Our starting design is a nanobody, modelled with its framework face and CDR loops resting against the amino-terminal helix of a bacterial enzyme, the acyl-coenzyme A thioesterase PaaI.

Here is the target: MDDPNITYAREIVAKDPMASFLGIRLEEVRRAYARLSVEVRPEYLNAHDRAHGMILSSMIDQAAAVAANSMEDDVLLVELKINYLAAAVPGERITAEARPVDIKKSLSLWTVDVRGASGTLVATGHALGYHRIRNKREGKKGGR

And here is the starting binder: EVQLVESGGGLVQAGGSLRLSCVASGIISLKYSTAWYRQPPGNERDWVATIYKDIIYYADSVKGRFTVSRDNAKNTLYLQMNSLEPEDTATYYCWDQAEQIWGQGTLVTVSS

Co-folded model of the target and the binder:
């Protein structure tokens, strides 16, 4: 039986309109883990004919979002810090892998590595997730 | 506490239609997902459809035949099932992401 939280991450988060538009492919999702890939299209190039930092940051953001939303909480990323370390070339398929650094009740911190086809580390980042827990003791429930 | 109660299951002939309801006893947030799953006899529970922020997602096996809708005033999620096939026979469950809860399920049997 599929965990409904994994199903949500796979079928909803990983397939959201931005990921679909950019052609980002989900390779694997497990609890608190995601691996994605994308081909560097001509539309993703910077002025030096290399993958734009914007596609690299999109991979990091999406991988962290999928991994964070594979768990019980609905998680919104609220901070993303990225280091761009090497170039990726047109036509290359780059891979992002998200893993937890620390998961707390209200916050979680994620590391994401983006690697080129050869395994070279192209970018790495941290994403801070805010856990939107709406269950107990909120004033939204009826009867109060 | 929030509880989910499914209803509307029953016996129906192939090609027929049925509408299931999932009623929540408390407030279901529109900012989180709510979903339908089904468990065929002797098999694992399979995802059917999810509604999230008024966008509806369907498993490939039910696209074009099943429709999800929501009535916020009644805290009710619906599953309209058309063109039913014997393979749709299952216990149907609703799931709420925010509360992380399942309903008790409603049995749908599609006969030849």
């Amino acid at each position: 039986m599929d965990d409904p939280n994994i199903t949500y991450a796979r079928e909803i988060v990983a397939k959201d309109p931005m990921a679909s538009f950019l052609g980002i492919r989900l390779e694997e999702v497990r609890r608190a883990y995601a691996r994605l890939s994308v081909e560097v299209r001509p539309e993703y190039l910077n002025a030096h004919d290399r993958a734009h930092g914007m596609i690299l940051s999109s991979m990091i953001d999406q991988a962290a979002a999928v991994a964070a939303n594979s768990m019980e909480d609905d998680v919104l990323l609220v901070e993303l810090k990225i280091n761009y370390l090497a170039a990726a070339v047109p036509g290359e398929r780059i891979t992002a892998e998200a893993r937890p650094v620390d998961i707390k009740k209200s916050l979680s911190l994620w590391t994401v590595d983006v690697r080129g086809a050869s395994g070279t580390l192209v970018a790495t980042g941290h994403a801070l997730g805010y856990h939107r827990i709406r269950n107990k003791r909120e004033g939204k429930k009826g009867g109060r | 506490e929030v509880q989910l109660v499914e209803s509307g299951g029953g016996l129906v002939q192939a090609g027929g239609s049925l509408r299931l309801s999932c009623v929540a006893s408390g407030i279901i947030s529109l900012k989180y997902s709510t979903a339908w799953y089904r468990q065929p006899p002797g098999n694992e529970r399979d995802w059917v459809a999810t509604i999230y922020k008024d966008i509806i997602y369907y498993a490939d096996s039910v696209k074009g035949r099943f429709t999800v809708s929501r009535d916020n005033a009644k805290n009710t999620l619906y599953l309209q099932m058309n063109s039913l096939e014997p393979e749709d026979t299952a216990t149907y469950y609703c799931w709420d992401q925010a509360e992380q809860i399942w309903g008790q399920g409603t049995l749908v049997t599609v006969s030849s």

Every structure and every effect on binding here is computed, and none is measured in a laboratory. Numbering runs sequentially along each chain, without an antibody scheme.

The binder's framework residues Y37, W47 and W102 cover the target's P4, T7 and E11. CDR2 lies over the target's I12, CDR3 meets its N5, Y8 and E72, and CDR1 reaches its D74, R132 and R134. We compare each design with the best so far, the incumbent, and keep its edits only if it does better.

We begin with Y57R in CDR2, where the tyrosine rests on the target's I12. The prediction is a large loss in affinity. The model cannot place this variant reliably, so we can only guess that the binder, as it stands, needs that ring against the isoleucine.

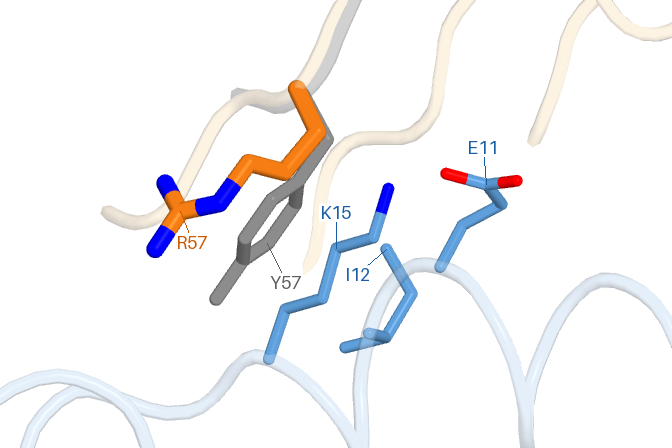
Y57R overlaid on the earlier pose near the target's E11, I12 and K15, with the old side chain gray, the new one orange and target residues blue. Throughout, dashed lines are the polar contacts of just the one model drawn; a bond that most other predictions lack is treated as absent in the text.

Y32V changes a CDR1 tyrosine that lies against the target's D74, R132 and R134 and hydrogen-bonds to the backbone of R132. Predicted affinity decreases, and the pose becomes uncertain. Valine probably lacks the reach, and it has no hydroxyl to offer.

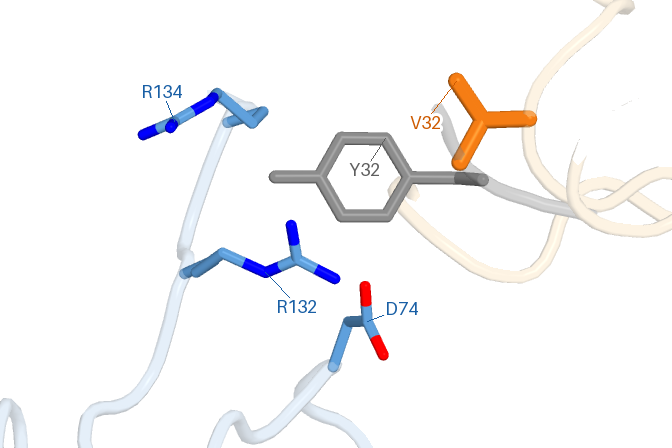
Y32V overlaid on the earlier pose beside the target's D74, R132 and R134.

Q97H replaces a CDR3 glutamine lying against the target's Y8. Once it is in the sequence, expected affinity is higher, and we have a new incumbent. Histidine keeps the Y8 contact and adds a hydrogen bond to the target's N5, which plausibly helps. The pose also shifts: the binder's Y32 leaves R132 to hydrogen-bond with the target's Y8 and D74, and the binder's Y52 takes over from S33 against Y8.

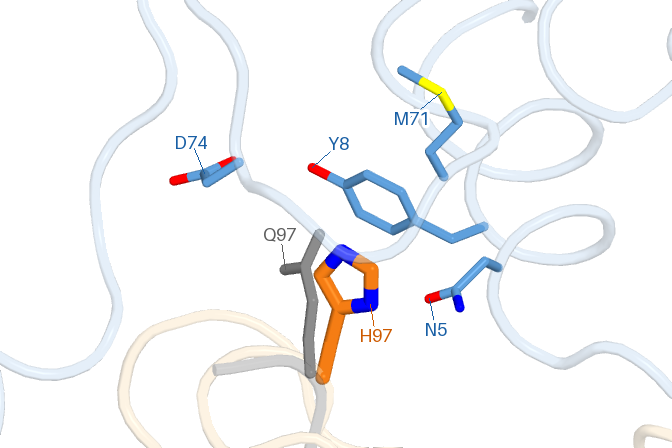
Q97H with the target's N5, Y8, M71 and D74.

Next comes I27R/A98H/E99I. The binder's I27 touches the target's R137, A98 bonds through its backbone to R134, and E99 grazes both arginines. The combination is a predicted setback, with no dependable pose. Adding positive charge and removing negative charge beside arginines may be unfavorable, but we cannot separate the edits.

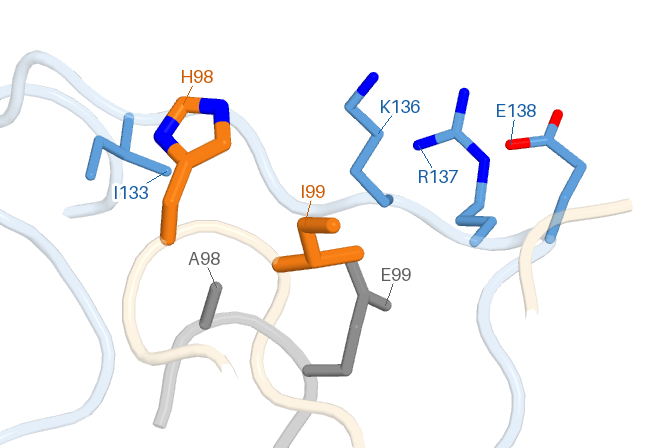
A98H/E99I near the target's I133, K136, R137 and E138.

Y32I removes the tyrosine now bonded to the target's Y8 and D74. Against the target, it gives a computed loss in affinity. Isoleucine makes no lasting contact, suggesting that hydrophobic bulk alone cannot stand in for a long side chain with a polar tip.

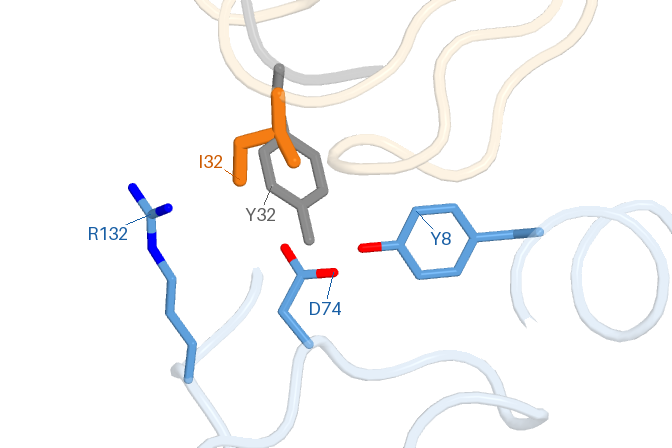
Y32I with the target's Y8, D74 and R132.

T50V/Y57G/A98S changes two residues touching the target's I12, along with the alanine whose backbone bonds to its R134. Modelled affinity falls far below the incumbent's, and no clear pose emerges. Glycine leaves position 57 without a side chain, a possible cause that this design does not isolate.

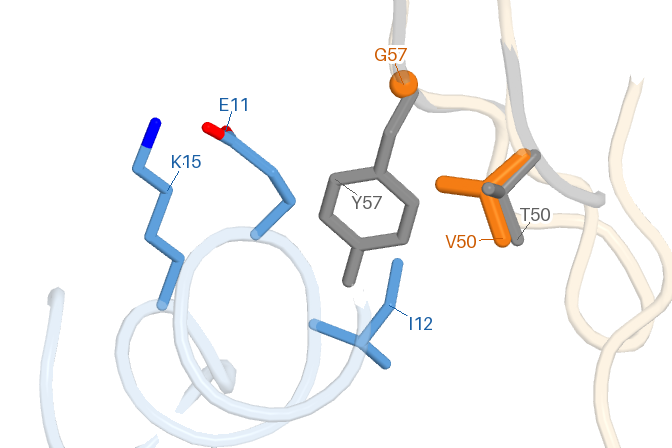
T50V/Y57G overlaid on the earlier pose near the target's E11, I12 and K15.

In I27K/Q100A, the isoleucine touches the target's R137, while the glutamine bonds to its N5 and lies along E72. With these edits, affinity is expected to be much lower. The placement is unreliable; losing the glutamine's amide could matter, as could putting lysine near arginine.

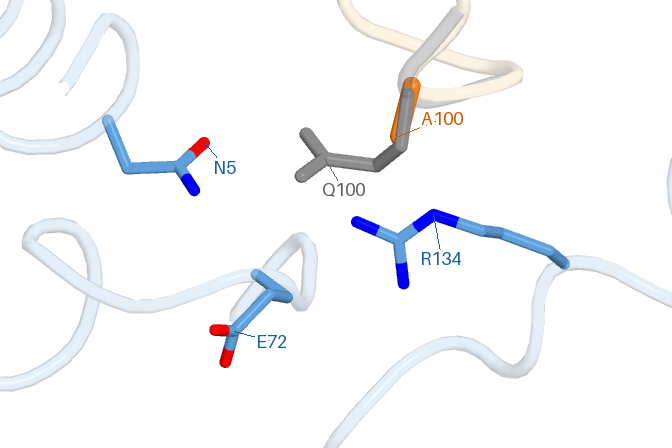
Q100A overlaid on the earlier pose with the target's N5, E72 and R134.

T34V/Y57R pairs a threonine that has no stable target contact with the tyrosine on the target's I12. It is a predicted improvement, and both edits stay. V34 remains out of contact, while R57 lies along the target's E11 and bonds to its backbone. The binder's S33 returns to Y8, and W47 gains a backbone bond to the target's D2, though Y32 loses its hydrogen bonds. Notice that Y57R alone fared badly. It now has H97 and V34 for company, so its value seems to depend on context.

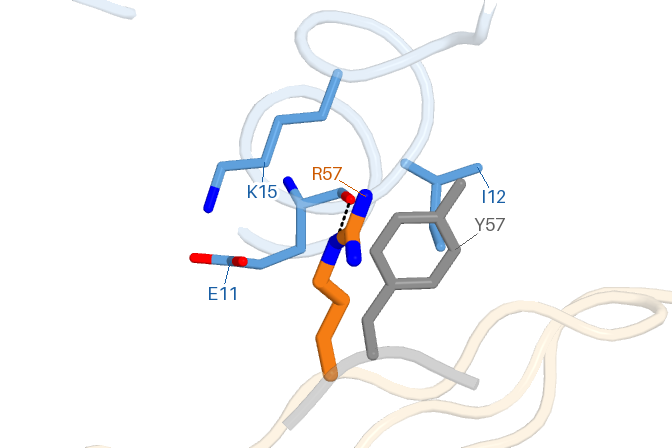
Y57R with the target's E11, I12 and K15.

Now take I27V/Y52S/E99A. The binder's Y52 rests on the target's I12, while I27 and E99 only brush the region around its N135. We get a large predicted loss and an unresolved pose. Position 52 has the firmest contact to lose, although any of the edits could contribute.

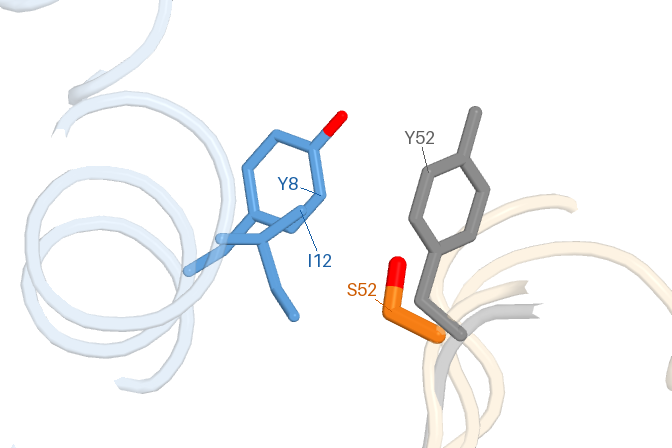
Y52S overlaid on the earlier pose beside the target's Y8 and I12.

I27F/T50P/H97Y alters residues that respectively skim the target's N135, touch I12, and engage N5 and Y8. Computed affinity drops sharply, without a trustworthy pose. Proline may distort the strand, or tyrosine may fit poorly where histidine bonded to N5.

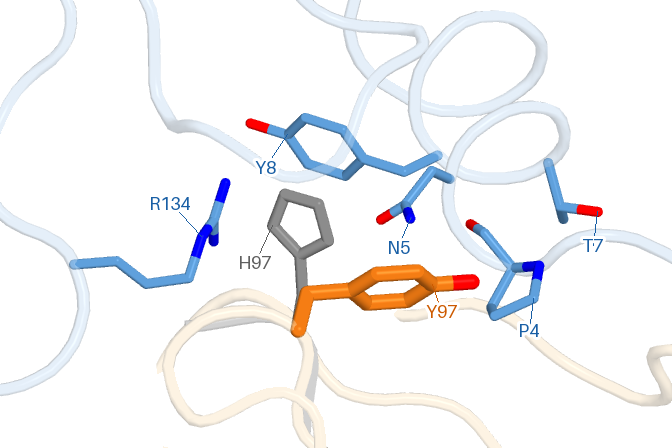
H97Y overlaid on the earlier pose among the target's P4, N5, T7, Y8 and R134.

Y52T changes just the tyrosine over the target's I12. Once threonine is in, predicted affinity is far lower. The model settles on no pose, so it remains a guess that this short, branched side chain fails to maintain the contact.

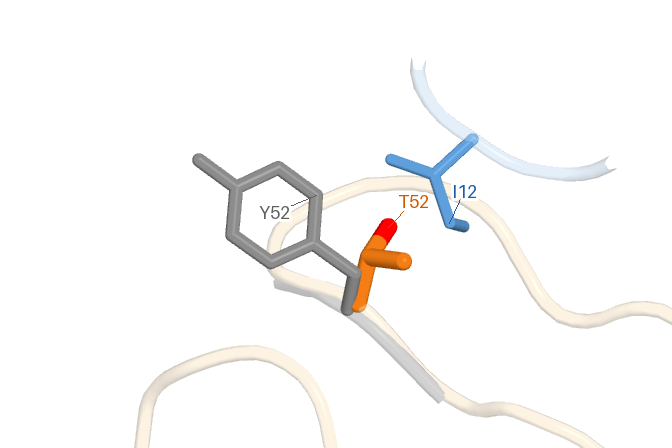
Y52T overlaid on the earlier pose next to the target's I12.

S29K/Y52N/D54S changes that same tyrosine and two residues with no persistent target contact. Together they are a modelled improvement and become the incumbent. N52 still touches the target's I12, K29 and S54 stay clear, and the binder's H97 now also nestles against the target's N5. So a ring seems dispensable at 52, but the contacts do not really explain the gain.

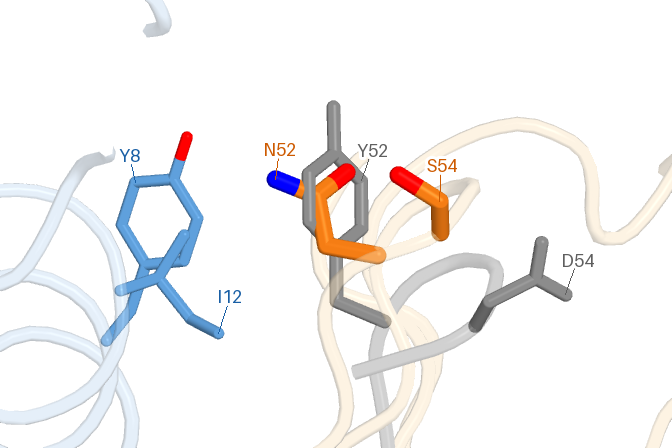
Y52N/D54S with the target's Y8 and I12.

In I28T/E99N, the isoleucine has no regular partner, and the glutamate glances off the target's R134, N135 and R137. The result is a predicted loss in affinity. N99 does form a hydrogen bond to N135, but a new bond need not make a better design, and the cause of the loss is unclear.

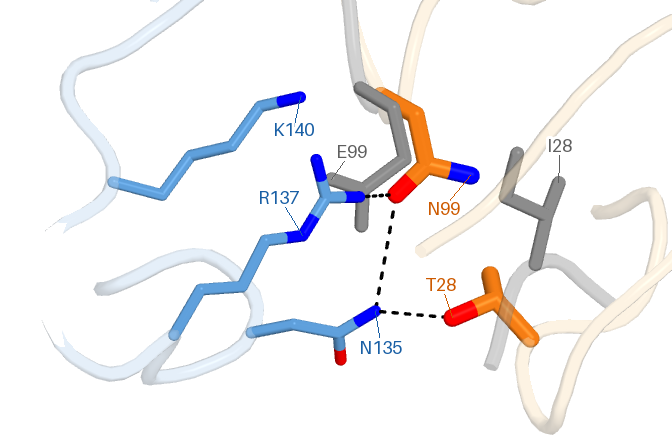
I28T/E99N near the target's N135, R137 and K140.

For Y32N/I55P/I101L, the tyrosine is once again bonded to the target's Y8, I55 touches its P17, and I101 is away from the interface. Expected affinity decreases steeply. None of the new residues holds a contact, so the lost interactions at 32 and 55 are plausible causes, as is proline's constraint on CDR2.

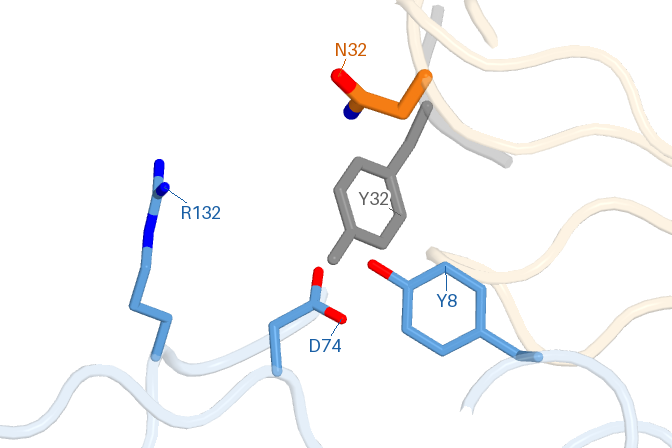
Y32N with the target's Y8, D74 and R132.

Y32L/R57Y/H97L replaces the hydrogen-bonding partners of the target's Y8, E11 and N5, in that order. With all three in place, modelled affinity is much lower and the pose is in doubt. Disturbing polar contacts all along the helix may be too much at once.

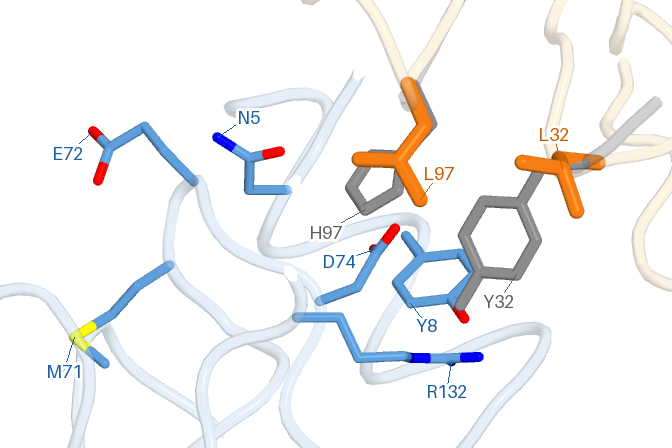
Y32L/H97L overlaid on the earlier pose with the target's N5, Y8, M71, E72, D74 and R132.

T50V/H97R/E99W changes the threonine on the target's I12, the histidine at its N5 and Y8, and the glutamate at the edge of its basic tail. This is a predicted improvement, and we carry all three forward. V50 spreads across the target's Y8, E11 and I12. R97 keeps N5 and Y8, bonds to the backbone of the target's N69, M71 and D73, and forms a salt bridge with D74. W99 only skims the tail. Arginine's length and charge look well suited to that pocket of oxygens, though the credit belongs to the set.

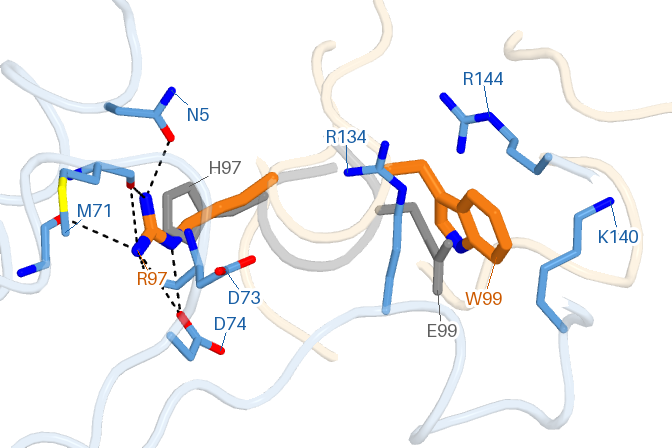
H97R/E99W with the target's N5, N69, M71, D73, D74, R134, K140 and R144.

V50T/R97Q/W99E returns those positions, with the contacts we just saw, to their starting residues. The computed loss in affinity is large. T50 retains only the target's I12, Q97 only its Y8, and E99 nothing steady. That supports the value of the set without telling us each member's share.

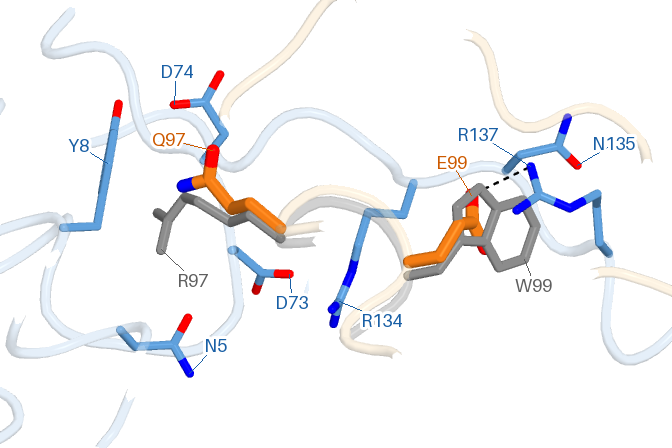
R97Q/W99E with the target's N5, Y8, D73, D74, R134, N135 and R137.

N52F/R97Y replaces the asparagine on the target's I12 and the arginine reaching to its D74. Predicted affinity ends up far below the incumbent's. F52 touches the target's Y8 and I12, and Y97 lies against P4 and Y8, bonding to the P4 backbone. The salt bridge and the arginine's hydrogen bonds are gone, and the binder's S33 and V50 lose Y8. The added aromatic contact apparently cannot compensate.

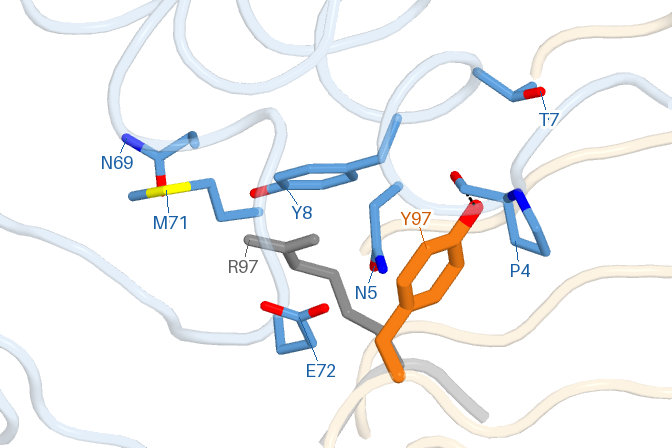
R97Y among the target's P4, N5, T7, Y8, N69, M71 and E72.

The best design overall therefore carries S29K/T34V/T50V/Y52N/D54S/Y57R/Q97R/E99W. It is predicted to bind far better than the start, and the model is confident of its interface.

Its sequence is: EVQLVESGGGLVQAGGSLRLSCVASGIIKLKYSVAWYRQPPGNERDWVAVINKSIIRYADSVKGRFTVSRDNAKNTLYLQMNSLEPEDTATYYCWDRAWQIWGQGTLVTVSS

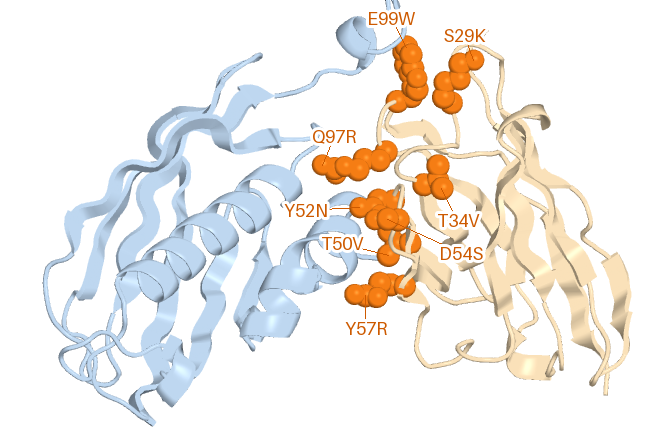
The final complex, with the target pale blue, the binder pale orange and the changed side chains as orange spheres.

So what does this target want? The predictions favor a binder that covers its first helix and reaches the neighboring acidic loop. At binder position 97 they favor arginine, long and positive enough to link the target's N5, Y8 and D74, with Q100 alongside bonding to N5 and E72. Around the target's I12 they favor compact hydrophobic contact from V50 and I55, next to N52. In this setting, R57 bonds to the backbone of the target's E11 and K15. The binder's S33 bonds to Y8, while Y37, W47, W95 and W102 supply aromatic cover for the start of the helix.

The predictions argue against threonine at 52, and against trading Y32 for valine or isoleucine, even though that tyrosine has no steady contact in the final model. Designs with tyrosine or leucine at 97, proline at 50 or 55, or any change at 27 also fared poorly, but always with other edits present, so treat those as cautions.